# Designing a minibinder against AdhR

A phenylalanine sits between a glycine and a serine in a short loop of AdhR, a helix-turn-helix transcriptional regulator. This protein is the target for a 74-residue minibinder.

Target sequence: MATYTPAETAARSGFSIDTLRYYEREGILPAVPRTPGGHRAYSDAELGLLEFLKCLRETGMPVERLRRYGQLCQVEDSVPERIALLEEHAEAVERQLAEVLAQQQRLAEKLAWYRSLG

Starting binder: MPIDEMIALFMELLAERGYEGVFSEIEAMQILIKFAYRYAEENDIDFDDALTPEIGQELADDFVEEYEEEMGLR

Predicted starting complex, target first:
């Protein structure tokens, strides 16, 4: 059974060690067991959730919704609520993608114009 | 105050100190949590009791002083 130190978990998830402590308090992570040395030992399950939360954060999910999604993951029979939250976010990501693609096209047109000068 | 309102306030406090747009919402959240835990431990109060506008001023001041020292600005 693989476990990860707080430092390893923070490095891979992008959340500070204090944020991991806060997430445990807020029910986003379960009560995490300790090593004989007294340090938190995160499992693959916690790391997988945190890495998904990182994905949501990196695609612009507001922190309030990020926290709510994480809390729902610890709640039985919450799949419909999780789906609704993720569907709303997916719509926001689609709008972001469309904007980036439009700007990429503008850039390509500008480069083509410059290259036609030479 | 609720954490989400406190995060919004903290971002305003950082902006007032010259850091508008420098820290993302998630970065501001992580800074706030770190400094709020430290404050609560130093003053022997609950974490939630550190989430007030008055304490937020102190947290922002402390962060900015440490950040600027670390970056060589002071």
């Amino acid at each position: 059974m693989a476990t990860y130190t707080p430092a390893e978990t923070a490095a891979r998830s992008g959340f500070s060690i204090d944020t991991l402590r806060y997430y445990e308090r807020e029910g986003i992570l379960p009560a995490v067991p300790r090593t004989p040395g007294g340090h938190r030992a995160y499992s693959d399950a916690e790391l997988g959730l945190l890495e998904f939360l990182k994905c949501l954060r990196e695609t612009g999910m507001p922190v309030e919704r990020l926290r709510r999604y994480g809390q729902l993951c610890q709640v039985e029979d919450s799949v419909p609520e999780r789906i609704a939250l993720l569907e709303e976010h997916a719509e926001a990501v689609e709008r972001q993608l469309a904007e980036v693609l439009a700007q990429q096209q503008r850039l390509a047109e500008k480069l083509a114009w410059y290259r036609s000068l030479g | 105050m609720p954490i989400d309102e406190m995060i919004a306030l903290f971002m305003e406090l950082l902006a007032e100190r010259g850091y508008e747009g420098v820290f993302s919402e998630i970065e501001a959240m992580q800074i706030l949590i770190k400094f709020a835990y430290r404050y609560a431990e130093e003053n022997d109060i609950d974490f939630d009791d550190a989430l007030t506008p008055e304490i937020g001023q102190e947290l922002a001041d402390d962060f900015v002083e440490e950040y600027e020292e670390e970056m060589g600005l002071r």

Nothing here is measured in the laboratory: structures and binding effects alike are computational predictions.

Each step makes one mutation in the binder and compares the result with the current lead, the best design so far. The first lead is the starting binder, which has no reliably predicted position on the target.

## Step 1: I3Q

Would you expect I3Q to loosen the binder's hold on the target? Yes, the predicted hold loosens. A polar amide replaces a hydrophobic side chain in the binder's first helix. Neither version docks convincingly, so contacts cannot explain the difference. Ile3 stays.

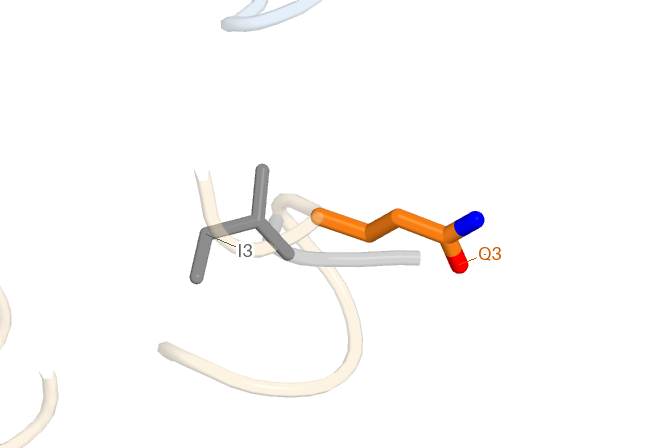
I3Q, with the old binder overlaid on the new pose: the old side chain is gray, the new one orange, and target residues, blue when present, are too distant to appear. Each close-up shows one of several predicted models, with close polar atoms joined by dashes; only those that persist from model to model count as bonds in the text.

## Step 2: I26V

If I introduce I26V, does binding go down? No, predicted binding holds about steady. Valine trims a carbon from this hydrophobic side chain in the second helix. The binder's placement remains uncertain, and the mutation is not kept.

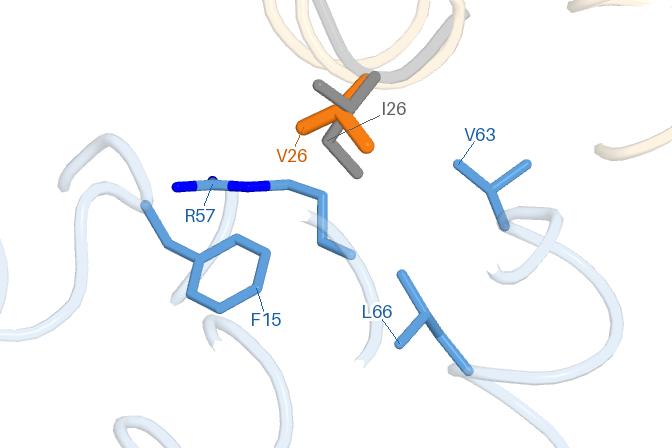
I26V with target Phe15, Arg57, Val63 and Leu66.

## Step 3: Q30F

Is Q30F likely to make the binder stickier? No, it is predicted to be less sticky. An aromatic ring replaces an amide in the second helix, with no dependable pose before or after. Gln30 stays.

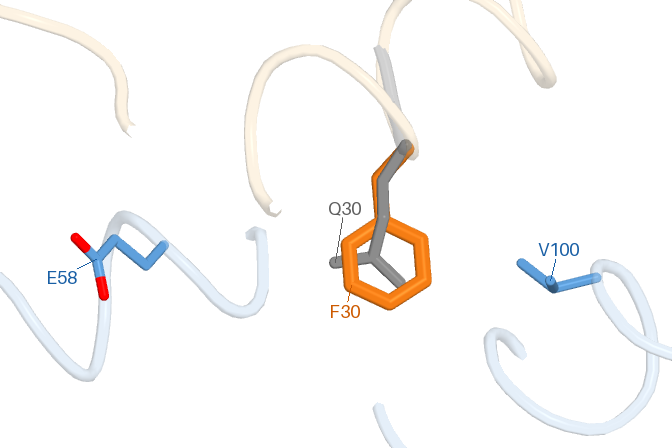
Q30F with target Glu58 and Val100, the old binder overlaid on the new pose.

## Step 4: I33H

Would you expect I33H to loosen the hold? Yes, it loosens in the model. Histidine puts a polar ring at a hydrophobic position in the second helix, but docking is too uncertain to show why that hurts. Ile33 stays.

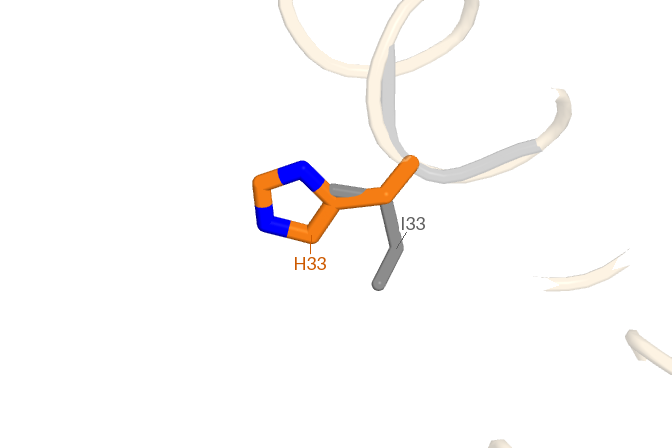
I33H, with the old binder overlaid on the new pose and no target residue in range.

## Step 5: D4Y

If I introduce D4Y, does binding go down? Yes, computed binding drops. The first helix trades a small acid for a large aromatic group. Neither has contacts we can trust, and Asp4 remains.

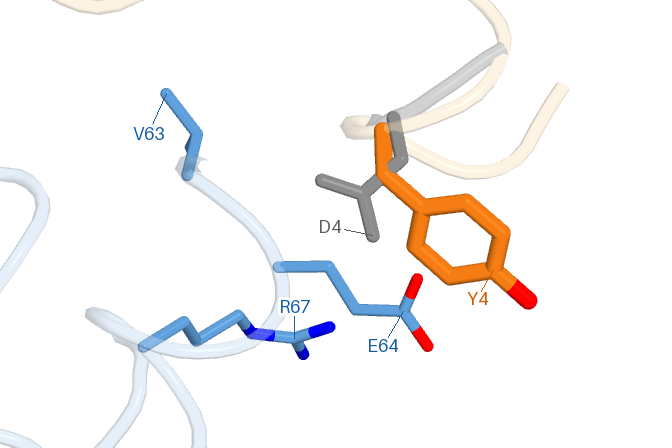
D4Y with target Val63, Glu64 and Arg67.

## Step 6: Q30K

Is Q30K likely to make the binder stickier? No, the prediction is less sticky. Lysine brings a flexible, positively charged side chain to the second helix, and the binder still finds no clear site. The mutation is dropped.

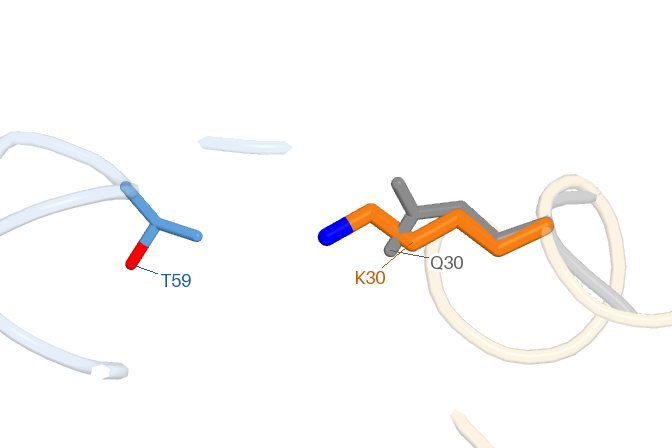
Q30K with target Thr59, the old binder overlaid on the new pose.

## Step 7: K34P

Would you expect K34P to loosen the hold? No, the predicted hold is about the same. Proline usually disrupts helices, but with both versions poorly placed, this tie says little about whether the second helix tolerates it. Lys34 stays.

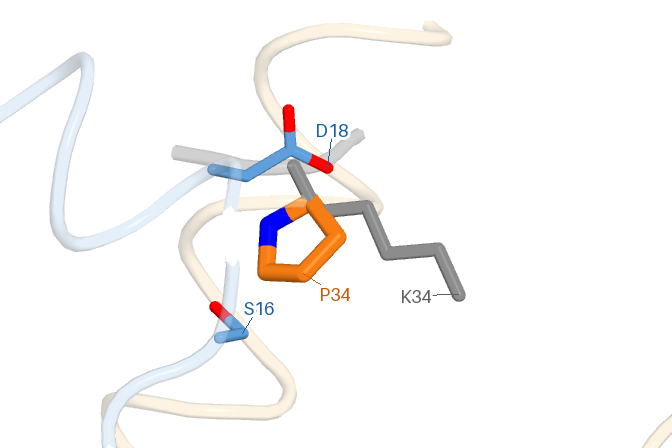
K34P with target Ser16 and Asp18.

## Step 8: D4S

If I introduce D4S, does binding go down? Yes, modelled binding falls. Serine swaps the negative charge in the first helix for a small hydroxyl, though the uncertain poses leave the cause open. The current lead stands.

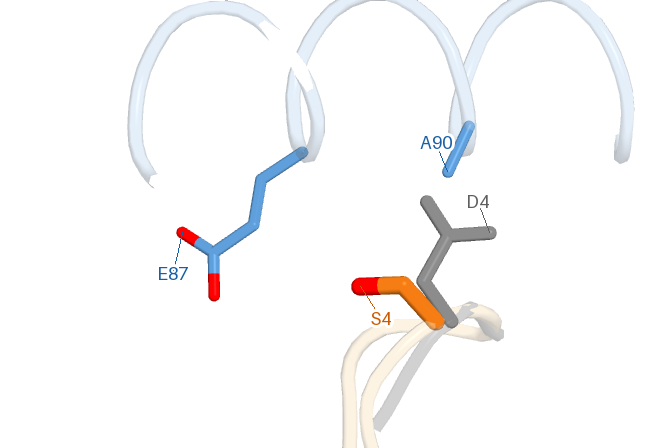
D4S with target Glu87 and Ala90, the old binder overlaid on the new pose.

## Step 9: Q30R

Is Q30R likely to make the binder stickier? No, it is expected to be less sticky. Arginine, like lysine, is long and positive, and again there is no credible interface to interpret. Gln30 is retained.

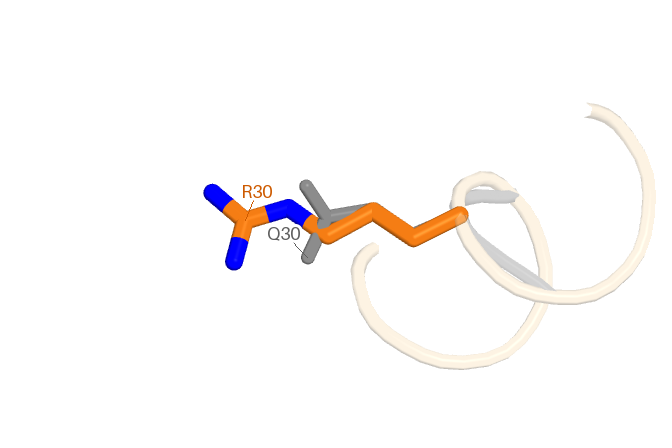
Q30R, with the old binder overlaid on the new pose and no target residue nearby.

## Step 10: I26F

Would you expect I26F to loosen the hold? No, the predicted hold becomes far tighter. With Ile26 the binder has no settled position; with Phe26 it docks, resting the new ring against the target's Phe15, Arg57 and Val63.

The ring probably covers an aromatic and hydrophobic patch that the smaller isoleucine and valine cannot fill. This design becomes the current lead.

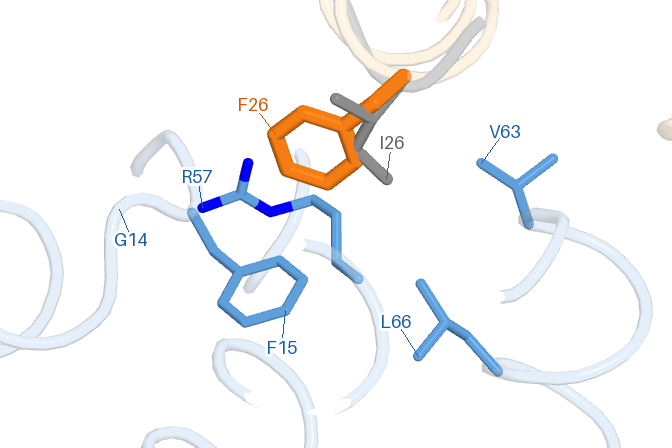
I26F with target Gly14, Phe15, Arg57, Val63 and Leu66.

## Step 11: I3F

If I introduce I3F, does binding go down? No, predicted binding holds about steady. The binder's Ile3 touches target Tyr22 and Arg67, while Phe3 keeps only Tyr22. Elsewhere, binder Ile33 gains contact with target Thr19, and binder Lys34 leaves target Asp18. These changes may offset one another, and Ile3 stays.

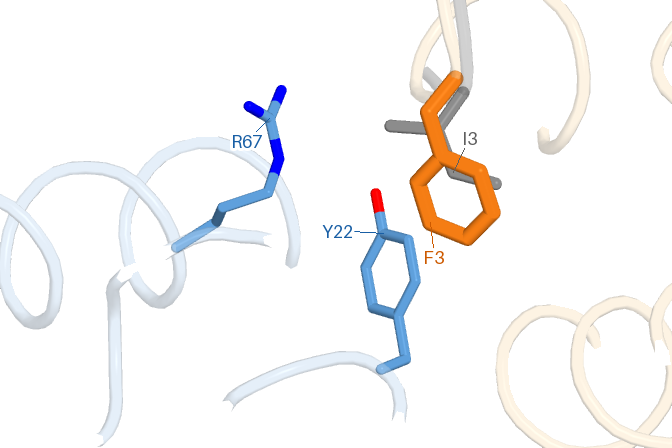
I3F with target Tyr22 and Arg67.

## Step 12: D4S

Is D4S likely to make the binder stickier now that Phe26 is present? No, it is again predicted to be less sticky. The binder's Asp4 forms a salt bridge with target Arg67 while lying against the similarly charged Glu64. Serine still touches Glu64 but loses the bridge, and binder Lys34 loses contact with target Asp18. Those losses may outweigh the relief from repulsion, and Asp4 stays.

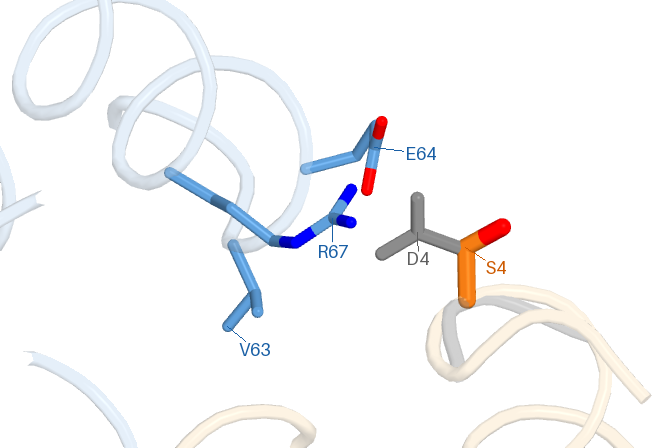
D4S with target Val63, Glu64 and Arg67.

## Step 13: E41N

Would you expect E41N to loosen the hold? No, the computed hold is essentially unchanged. Glu41, in the binder's second helix, forms a salt bridge with target Arg21, whereas asparagine makes no lasting contact. The bridge seems to contribute little, as is common for charge pairs exposed to water. The mutation is not kept.

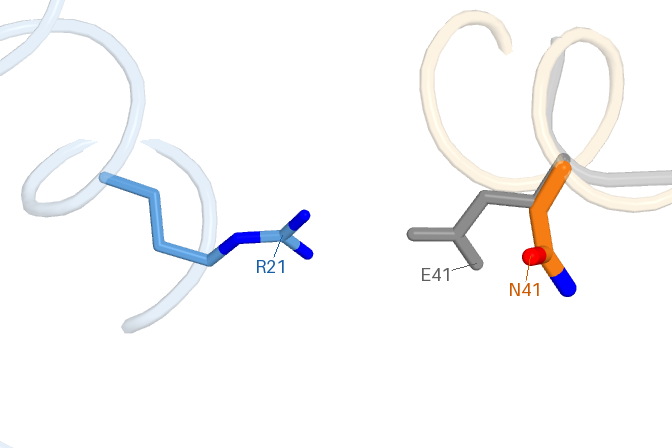
E41N with target Arg21.

## Step 14: Q30N

If I introduce Q30N, does binding go down? No, predicted binding rises sharply. The binder's Gln30 touches target Phe15 and hydrogen-bonds to Thr19 and the Ser16 backbone. Asn30 keeps all this, nestles against Ser16 and adds a hydrogen bond to the Gly14 backbone. Being a carbon shorter probably lets the amide fit this loop more closely.

Other contacts shift too. Binder Ile3 reaches target Val63. Binder Asp4 gives up its Arg67 bridge and its packing against Glu64, instead meeting target Pro62 and hydrogen-bonding to the Val63 backbone, a bond that binder Glu25 loses. Q30N joins I26F in the current lead.

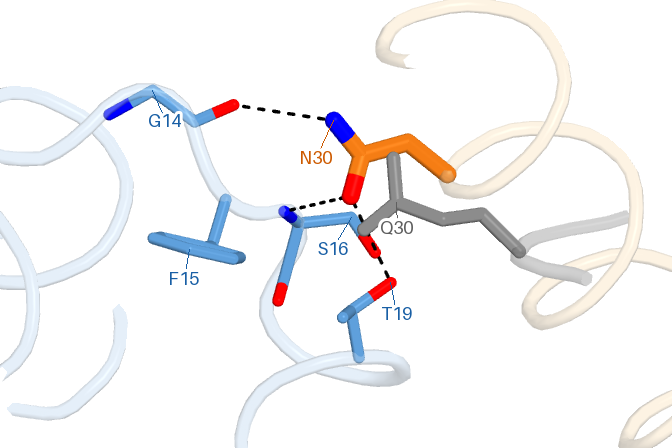
Q30N with target Gly14, Phe15, Ser16 and Thr19.

## Step 15: M29E

Is M29E likely to make the binder stickier? Yes, it is predicted to be stickier. Met29, in the binder's second helix, lies against target Phe15, Tyr23 and Arg57. Glutamate gives up Phe15 but stays against Tyr23, hydrogen-bonds to it and forms a salt bridge with Arg57.

A carboxylate can satisfy the tyrosine hydroxyl and the arginine charge together, which likely explains its advantage over methionine. M29E is carried forward.

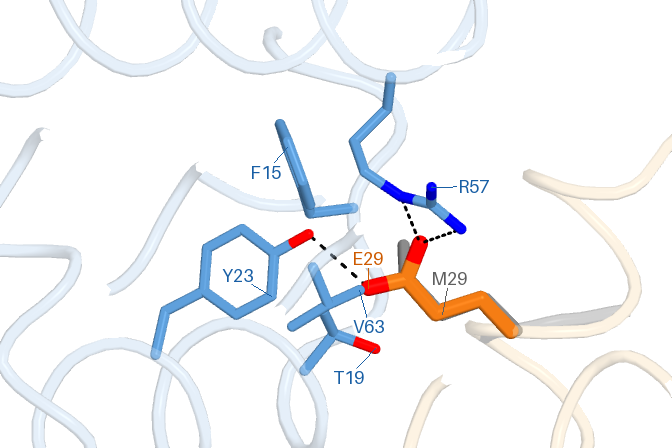
M29E with target Phe15, Thr19, Tyr23, Arg57 and Val63.

## Step 16: F26Y

Would you expect F26Y to loosen the hold? Yes, the predicted hold is far looser. In the current lead, binder Phe26 sits among target Gly14, Phe15, Lys54 and Glu58. Tyrosine adds a hydrogen bond to the Gly14 backbone but loses contact with Phe15, keeping the other neighbours.

Accommodating the hydroxyl may draw the ring away from its aromatic partner, at a cost the new bond does not repay. Phe26 stays.

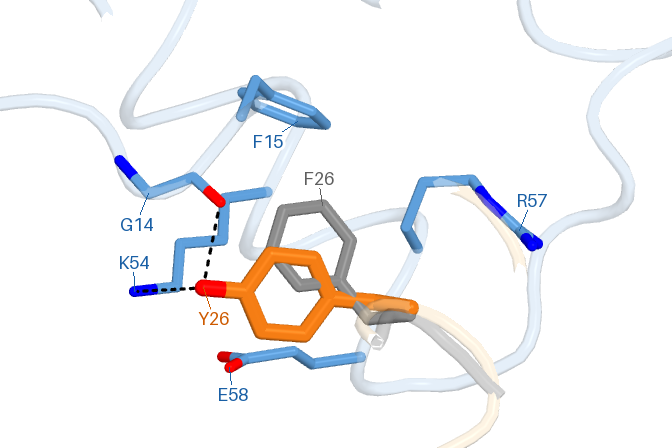
F26Y with target Gly14, Phe15, Lys54, Arg57 and Glu58.

## Step 17: D4T

If I introduce D4T, does binding go down? Yes, modelled binding drops steeply. The binder's Asp4 touches target Pro62 and Val63 and hydrogen-bonds to the backbone of Val63 and Glu64, despite Glu64's negative charge. Threonine removes that repulsion, keeps Pro62 and still hydrogen-bonds to Val63 and Glu64, but no longer packs against Val63.

The contacts do not readily explain so large a loss. Perhaps a carboxylate suits the exposed backbone NH groups better than a hydroxyl does. Asp4 stays.

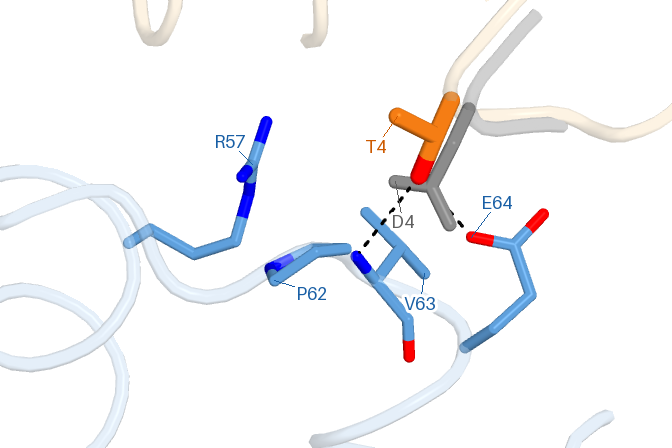
D4T with target Arg57, Pro62, Val63 and Glu64.

## Step 18: K34Q

Is K34Q likely to make the binder stickier? No, predicted stickiness is about the same. Lysine and glutamine at this binder position both lean on target Asp18 without a salt bridge, suggesting that the charge matters little. Lys34 remains.

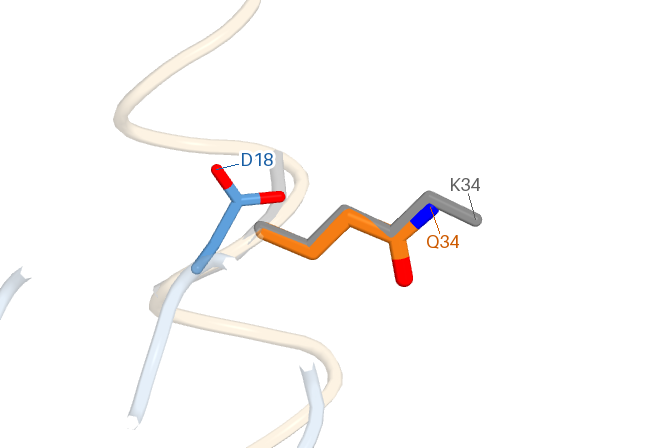
K34Q with target Asp18.

## Step 19: I3M

Would you expect I3M to loosen the hold? No, the computed hold hardly changes. Methionine touches target Tyr22 and Val63 just as the binder's Ile3 does, so either hydrophobic shape seems to serve. The current lead stands.

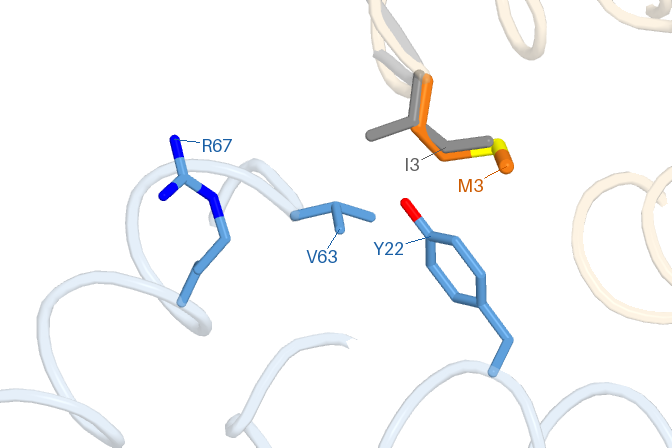
I3M with target Tyr22, Val63 and Arg67.

## The final design

The best design carries I26F, M29E and Q30N. It is predicted to bind far better than the starting binder, with a confidently modelled interface.

Final binder: MPIDEMIALFMELLAERGYEGVFSEFEAENILIKFAYRYAEENDIDFDDALTPEIGQELADDFVEEYEEEMGLR

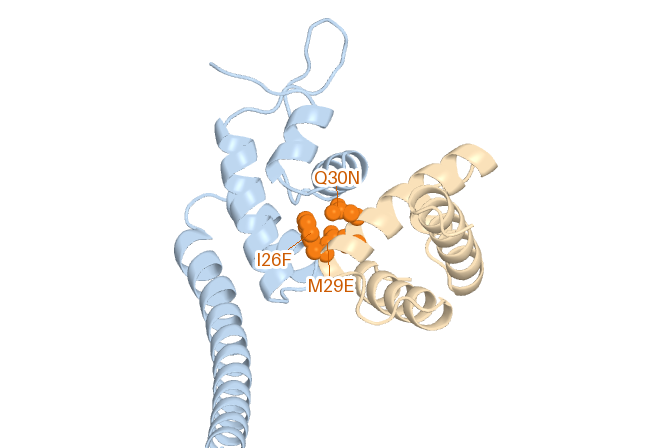
The final complex, with the target in pale blue, the binder in pale orange and the side chains that differ from the start as orange spheres.

## What this target wants from a binder

The predictions favor an interface centred on the binder's second helix. Position 26 needs a plain aromatic ring, phenylalanine, against target Phe15. Position 30 prefers the short amide of asparagine, bonding to the target's Gly14 and Ser16 backbone and to Thr19. Position 29 prefers glutamate, paired with target Tyr23 and Arg57, an arginine that binder Glu25 also engages.

In the first helix, the predictions favor aspartate at position 4, beside the backbone of target Val63 and Glu64. Position 3 accepts several hydrophobic side chains near target Tyr22. Binder Ile33, Tyr37 and Phe47 also surround that tyrosine, and binder Asp48 pairs with target Arg25, though these contacts go untested in the docked design. The charges at binder positions 34 and 41 appear dispensable.

The models argue against tyrosine or small aliphatic residues at position 26, and against replacing Asp4, even though it neighbours a like charge. Bulky or positive residues at position 30 and polar ones at 3 and 33 also fare worse, but that evidence is weaker because it comes from designs with no reliable pose.